Biochemist: A binder here has to cover a stretch of beta strands where glycines and alanines leave little to grip, among aromatic and charged side chains. What are the two partners?

Structural biologist: The target is the C-lobe/N-lobe beta-barrel domain-containing protein of the transferrin-binding protein B family from Moraxella, possibly just one domain of it. The binder is a nanobody. All the structures and outcomes are model predictions, untested by experiment.

Biochemist: The target sequence is: MPTTGTATYKGFATHVANGAISMPDANFTVDYGNKTVAGTIKAASGEVALAGTISGSQFSGSKNGVSTNGYFYGNNAAELGGTYKNTAGSVSGAYGAKK

The starting nanobody, our first baseline, is: QVQLQESGGGLVQPGGSLRLSCAASGLTFSISFISWYRQAPGKERELVATTIIRIHPTQYADSVKGRFTISRDNAKNTVSLQMNSLKPEDTAVYYCNLLSWEGDILYNYWGQGTQVTVSS

Co-folded model of the target and the binder:
Amino acid sequence: MPTTGTATYKGFATHVANGAISMPDANFTVDYGNKTVAGTIKAASGEVALAGTISGSQFSGSKNGVSTNGYFYGNNAAELGGTYKNTAGSVSGAYGAKK
Amino acid sequence: QVQLQESGGGLVQPGGSLRLSCAASGLTFSISFISWYRQAPGKERELVATTIIRIHPTQYADSVKGRFTISRDNAKNTVSLQMNSLKPEDTAVYYCNLLSWEGDILYNYWGQGTQVTVSS
Repeated sequence: MPTTGTATYKGFATHVANGAISMPDANFTVDYGNKTVAGTIKAASGEVALAGTISGSQFSGSKNGVSTNGYFYGNNAAELGGTYKNTAGSVSGAYGAKK
Repeated sequence: QVQLQESGGGLVQPGGSLRLSCAASGLTFSISFISWYRQAPGKERELVATTIIRIHPTQYADSVKGRFTISRDNAKNTVSLQMNSLKPEDTAVYYCNLLSWEGDILYNYWGQGTQVTVSS
């Protein structure tokens, strides 16, 4: 795991909202020094903001009622992926992204 | 070069089952999205089921939820779609789709399709 600097990851999500499945763009900004992950799922039904705190090679957190859990993969955290859901269960999905 | 090959389609009575398989050769070990789409005559192609290699969450369209199950075998680079309780409206050509990075380039691969027909 990198310990300093920032990176942007770009990928997609497998997004479920109101019974409909889609594959919107998913973008992430990671600050390795401050141990933060900020993500955006760019769904047509509405953007979903994600936030997490890094612990080891994992991250988790919640923002605006949406929880997420994820992992970094590959050399120097080349990829990330995880899942998200809101409290009501009306919005959920998974994501994968590469820097 | 990644190559996708679907198999397992056919004719089945309503209420029956089929198992589709998608064999992918040439895959690398990276995060990849494997999806099943279907296209009925006169309709647009629709996403039915999807999963992410290495993450393992599975998502389904509401029209097939509870009846269809996607599964995968990383060692064999094979993804399957188990289709139970089939209905005439499930009649379509089913396609395997792979989104994967090779280096910095995102590739979008499609199989040739396999016909599923649900008719008495």

Numbering sequentially along each chain, what does p.Leu106Val do in the nanobody's CDR3?

Structural biologist: Predicted affinity rises sharply, and this becomes the baseline. Valine rests against target Phe12, as leucine does. Elsewhere, hydrogen bonds form from binder Ser30 and Ile31 to target Lys98, and from binder Trp101 to the target's Lys10 backbone, though a backbone bond from binder Asp62 to target Gly19 goes. Branching at the beta carbon may help seat the loop.

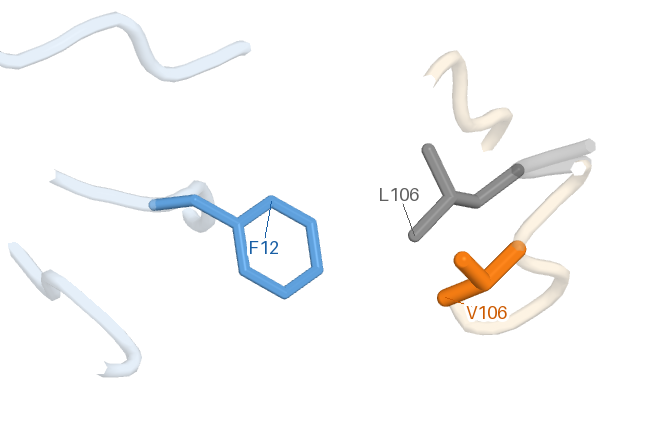
The p.Leu106Val change beside target Phe12, with the old side chain gray, the new one orange and target residues blue. These views use one predicted model apiece and draw its polar contacts as dashes; the description keeps to bonds found in a majority of the models.

Biochemist: What about p.Ile31Leu, in CDR1?

Structural biologist: That is a large predicted loss. Leucine gains contact with target Ala97 and Lys98, but gives up isoleucine's contact with Tyr73 and its backbone hydrogen bond to Glu79. Moving the branch point probably alters how the backbone sits.

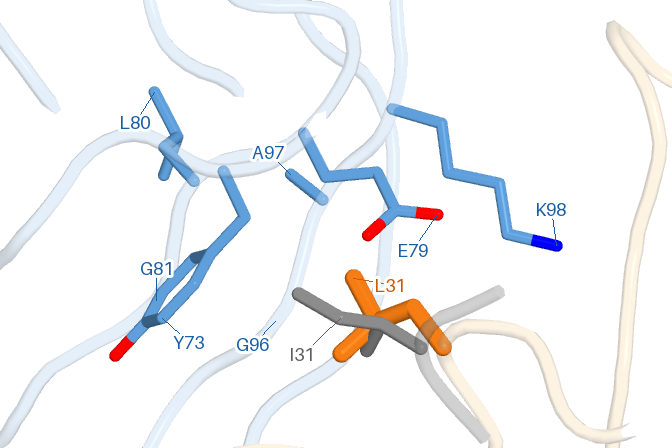
The p.Ile31Leu change among target Tyr73, Glu79, Gly96, Ala97 and Lys98.

Biochemist: And p.Ser30Gly in CDR1, with p.Ser100Arg and p.Asp104Thr in CDR3?

Structural biologist: Predicted affinity falls. Ser30's hydrogen bond to target Lys98 and Asp104's salt bridge to target Lys10 disappear, while Arg100 finds no stable partner. Making CDR3 more positive near these lysines may hurt, but the changes can't be separated.

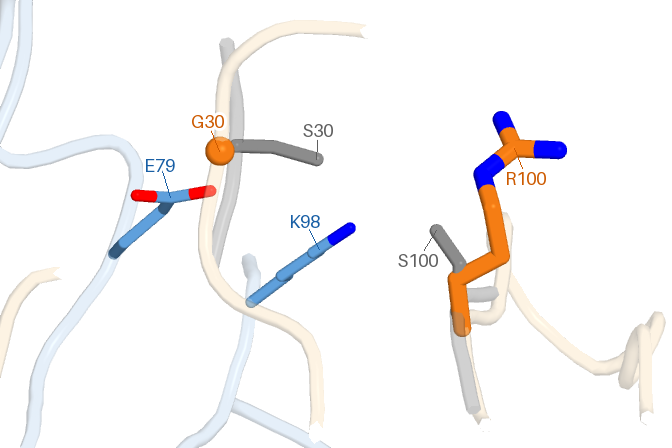
The p.Ser30Gly and p.Ser100Arg changes with target Glu79 and Lys98.

Biochemist: How does p.Val106Ile compare?

Structural biologist: Predicted affinity is essentially unchanged, so valine stays. Isoleucine also leans on target Phe12 and is also beta-branched, suggesting that shape matters more here than an extra carbon.

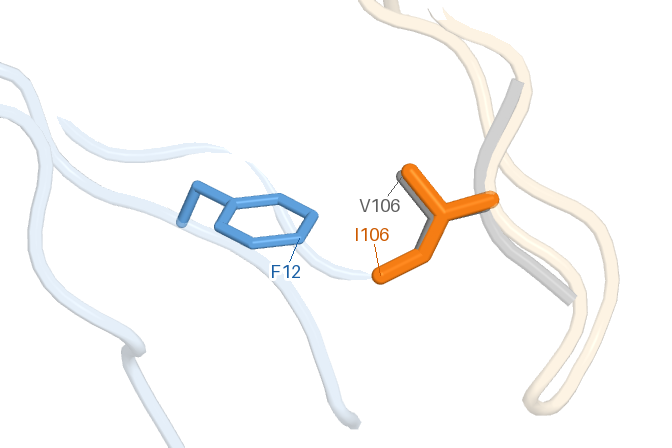
The p.Val106Ile change next to target Phe12.

Biochemist: Suppose p.Phe33Gly in CDR1 comes with p.Asp104Gln.

Structural biologist: The pair is predicted to destabilize the complex severely, and no reliable binding mode emerges. In the baseline, Phe33 covers target Phe12, Ala13, Met23 and Tyr95. Glycine would leave that surface bare, although the Lys10 salt bridge is sacrificed too.

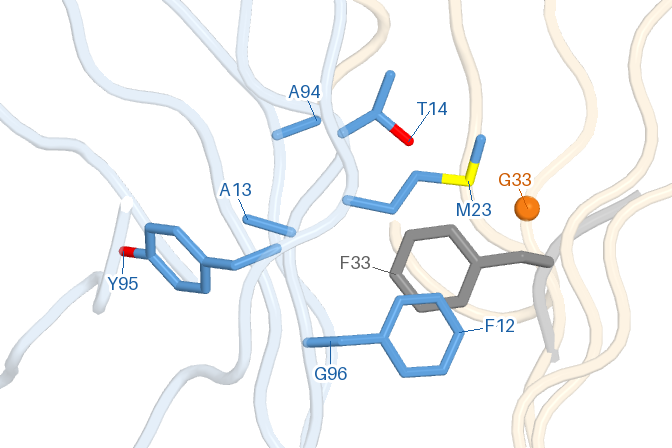
The p.Phe33Gly change with target Phe12, Ala13, Met23 and Tyr95.

Biochemist: What of p.Arg54Gly in CDR2, alongside p.Asp104Thr and p.Val106Leu?

Structural biologist: Predicted affinity falls steeply, with the binder's placement uncertain. The variant removes the charges that pair with target Glu79 and Lys10, and restores the less favored leucine by Phe12. Any of these could contribute.

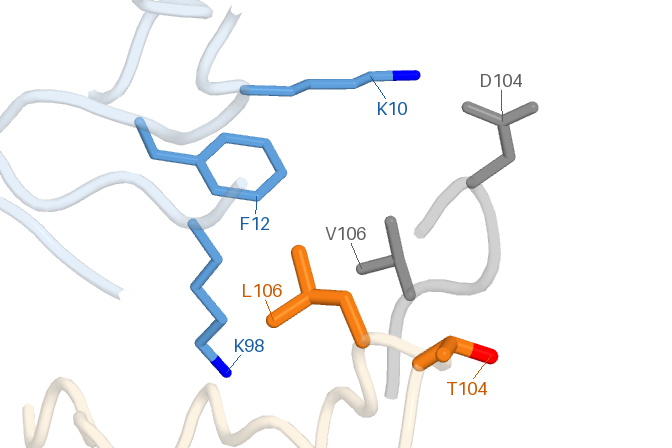
The p.Val106Leu and p.Asp104Thr changes, laid onto the baseline pose, with target Lys10, Phe12 and Lys98.

Biochemist: Does p.Ser35Asn, in CDR1, make a difference?

Structural biologist: It is predicted to be about neutral and isn't kept. Either side chain only grazes target Met23, so there seems little to gain or lose.

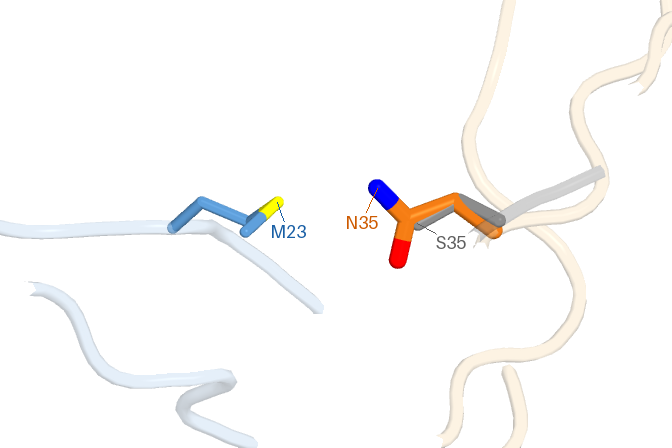
The p.Ser35Asn change near target Met23.

Biochemist: And p.Ser30Glu with p.Phe33Asn?

Structural biologist: A large predicted loss, without a dependable model of the complex. Small, polar asparagine seems a poor substitute for a ring against target Phe12 and Met23, but replacing Ser30, which bonds to Lys98, may also count.

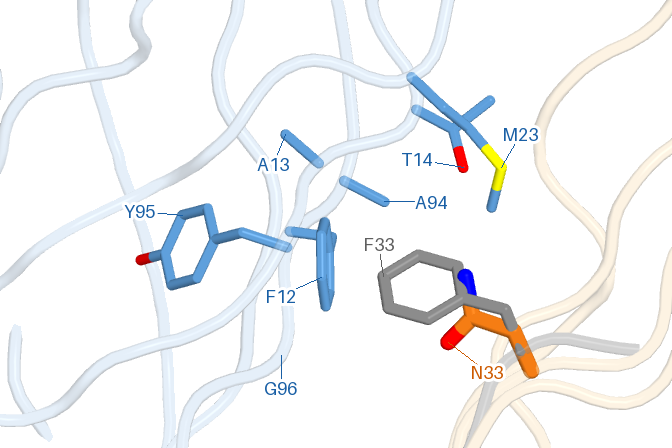
The p.Phe33Asn change, laid onto the baseline pose, with target Phe12, Ala13, Met23 and Tyr95.

Biochemist: What happens with p.Ile31Leu, p.Ser35Gly and p.Val106Ala together?

Structural biologist: They are predicted to destabilize the complex greatly, leaving the docking unresolved. Leu31 is already costly alone. Alanine offers target Phe12 less surface and glycine may loosen the binder's fold, but neither effect is isolated.

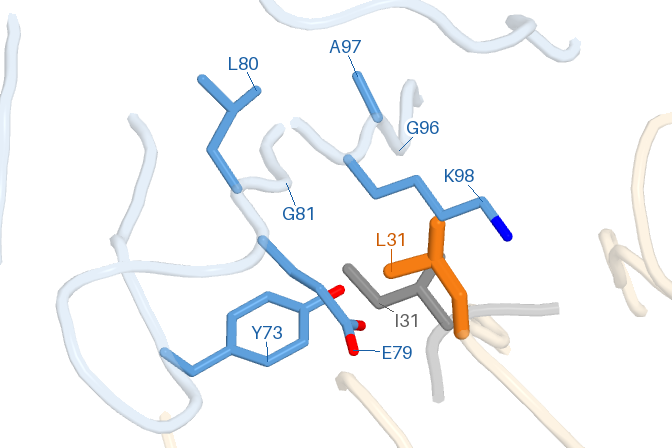
The p.Ile31Leu change with target Tyr73, Glu79, Gly96 and Lys98.

Biochemist: How about p.Phe33Leu, with p.Ile55Ser in CDR2?

Structural biologist: Predicted affinity drops a long way, and the binder shifts. Leu33 reaches target Ala94 and Tyr95 but misses Phe12, Ala13 and Met23, while Ser55 keeps Tyr73 and loses Gly81. Hydrogen bonds to target Lys98 and Glu79 go too. Both smaller side chains may cover the sheet too sparsely.

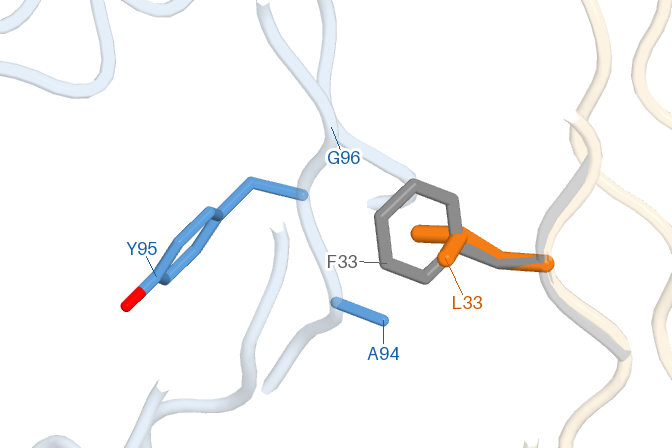
The p.Phe33Leu change, with the old binder laid onto the new pose, beside target Ala94, Tyr95 and Gly96.

Biochemist: Take p.Ile55Arg, with p.Leu99Tyr in CDR3.

Structural biologist: The predicted loss is large, and the binder moves. Tyr99 contacts target Phe12 and Met23, but Arg55 loses Gly81 and only skims Tyr73. Binder Ile31 loses its backbone bonds to target Glu79 and Lys98. Either bulkier residue could be displacing the binder.

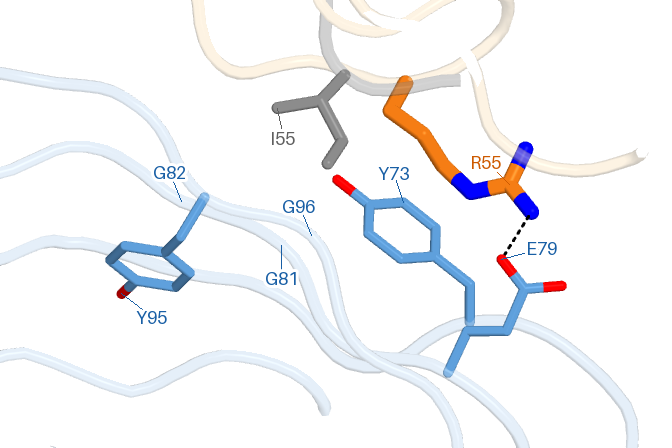
The p.Ile55Arg change with target Tyr73, Glu79 and Gly81.

Biochemist: What does p.Ile31Val do by itself?

Structural biologist: Predicted affinity falls. Valine still touches target Glu79 and Gly96, but loses Tyr73 and the backbone bonds to Glu79 and Lys98. In this setting, isoleucine's extra reach apparently helps position the loop.

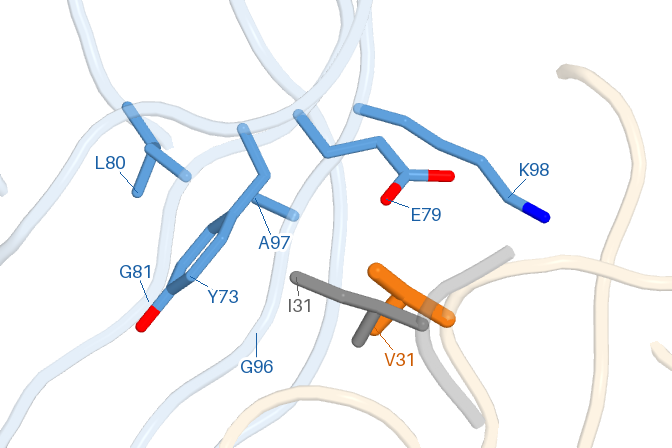
The p.Ile31Val change among target Tyr73, Glu79, Gly96 and Lys98.

Biochemist: And p.Thr50Leu in CDR2, with p.Trp101Ile in CDR3?

Structural biologist: That is predicted to destabilize the complex strongly, with no trustworthy arrangement left. Trp101 lies across target Gly11, Phe12, Gly96, Ala97 and Lys98, and hydrogen-bonds to the Lys10 backbone. Glycines expose a flat surface suited to a ring, which isoleucine lacks. Leu50 might also crowd target Thr14.

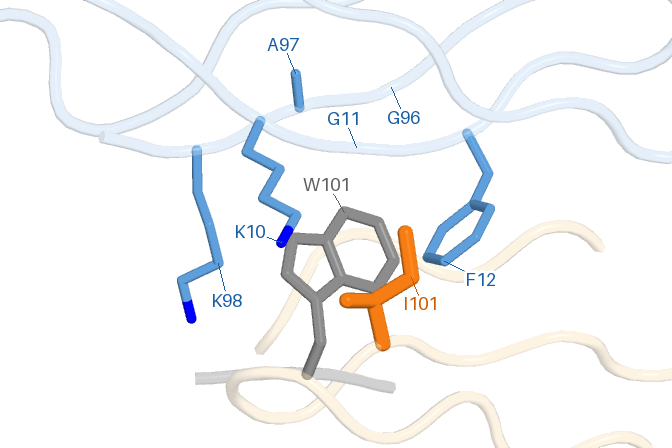
The p.Trp101Ile change with target Lys10, Gly11, Phe12, Gly96, Ala97 and Lys98.

Biochemist: What about p.Asp104Asn alone?

Structural biologist: Predicted affinity holds about level, and aspartate stays. The salt bridge to target Lys10 becomes a hydrogen bond, so a neutral partner of similar shape seems sufficient. Losing this charge probably doesn't by itself explain the earlier losses.

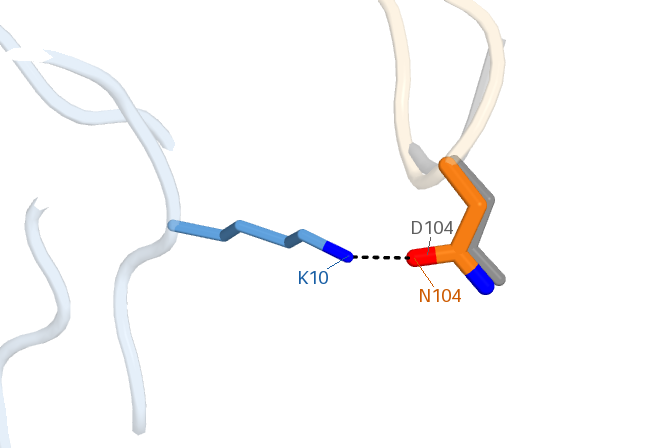
The p.Asp104Asn change beside target Lys10.

Biochemist: Consider p.Pro57Val in CDR2 with p.Ser100Asp.

Structural biologist: This is a predicted gain, and both enter the baseline. Valine keeps proline's contacts with target Thr83 and Ala94. Asp100 forms a salt bridge with target Lys98, which serine only brushes, and binder Asp62 regains its backbone bond to target Gly19. The charge pair is an appealing explanation, but valine may contribute.

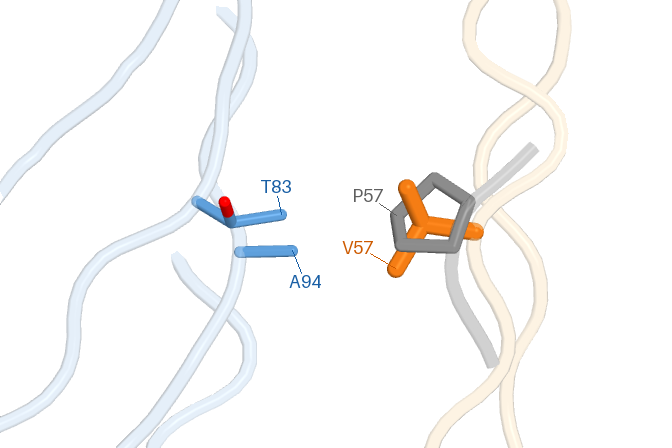
The p.Pro57Val change with target Thr83 and Ala94.

Biochemist: And p.Leu99Gly with p.Asp104Tyr?

Structural biologist: Predicted affinity falls heavily. Glycine gives up leucine's contacts with target Phe12 and Met23, and tyrosine hardly reaches Lys10. Binder Phe33 also loses target Ala13. A gap in the hydrophobic cluster is a plausible cause, though Tyr104 may share the blame.

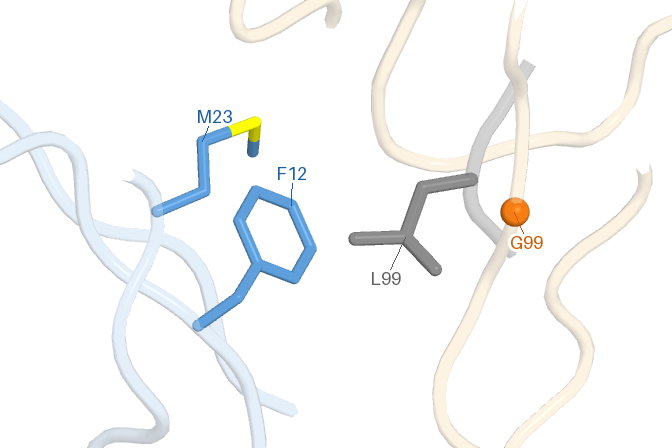
The p.Leu99Gly change with target Phe12 and Met23.

Biochemist: How do p.Ile31Phe and p.Ile55Thr fare together?

Structural biologist: There is little predicted difference, so the baseline stands. Thr55, beta-branched like isoleucine, keeps target Tyr73 and Gly81. Phe31 makes no lasting contact, but binder Ser32 takes over from Ser30 in bonding to target Lys98. That rearrangement may compensate, so Ile31's contacts aren't indispensable in every setting.

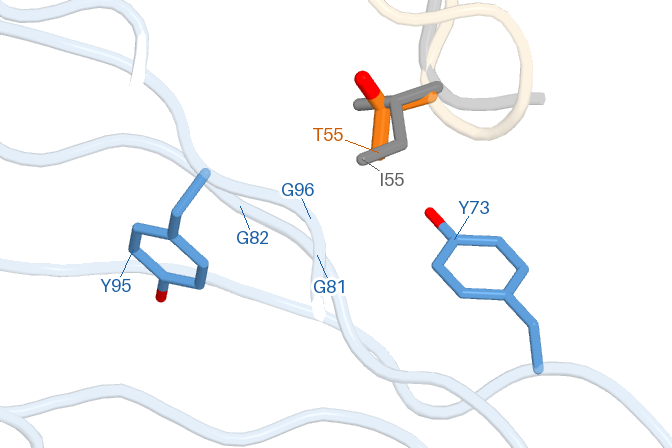
The p.Ile55Thr change with target Tyr73 and Gly81.

Biochemist: What about p.Phe29Asp and p.Ser30Gly in CDR1, with p.Thr50Ala?

Structural biologist: They are predicted to stabilize the complex, and all are kept. Neither residue at 29 holds a target contact, Gly30 gives up the hydrogen bond to target Lys98, and Ala50 only lightly meets target Thr14, Ile21 and Met23. The contacts don't explain this gain.

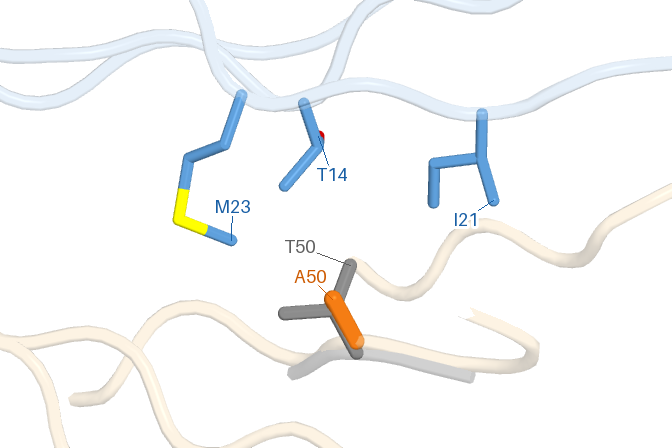
The p.Thr50Ala change with target Thr14, Ile21 and Met23.

Biochemist: Which design is best overall?

Structural biologist: That one, with a large predicted gain over the start and a confidently modelled interface. It carries p.Phe29Asp, p.Ser30Gly, p.Thr50Ala, p.Pro57Val, p.Ser100Asp and p.Leu106Val.

Its sequence is: QVQLQESGGGLVQPGGSLRLSCAASGLTDGISFISWYRQAPGKERELVAATIIRIHVTQYADSVKGRFTISRDNAKNTVSLQMNSLKPEDTAVYYCNLLDWEGDIVYNYWGQGTQVTVSS

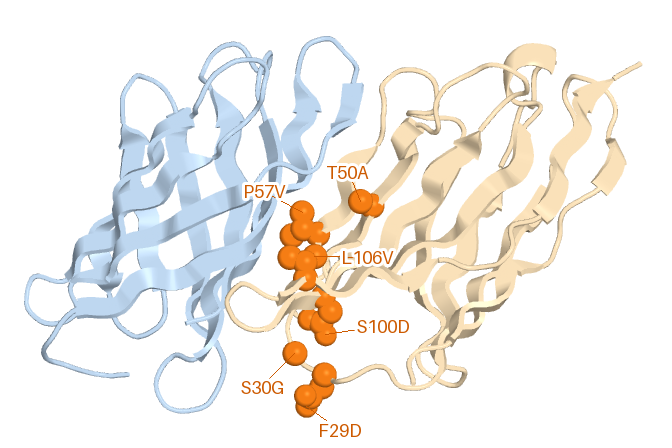
The whole final complex, with the target pale blue, the binder pale orange and side chains that differ from the start as orange spheres.

Biochemist: So what does this target want from a binder?

Structural biologist: The predictions favor broad hydrophobic cover around target Phe12, Met23 and the nearby glycines, from rings at binder 33 and 101, leucine at 99, and valine or isoleucine at 106. Isoleucine at 31 is preferred to leucine or valine, and its backbone bonds to target Glu79 and Lys98. In CDR2, Ile52 and Val57 cover target Ala94, and a beta-branched residue at 55 suits Tyr73 and Gly81.

Around that core, the favored design pairs binder Arg54 with target Glu79, Asp100 with Lys98, and Asp104 with Lys10, where asparagine also serves. Small residues are accepted at binder 30 and 50.

The predictions argue against leucine at 31 or 106. They also disfavor shrinking 33, 99 or 101, removing Arg54, or putting arginine at 55 or 100, though that evidence comes only from combined changes.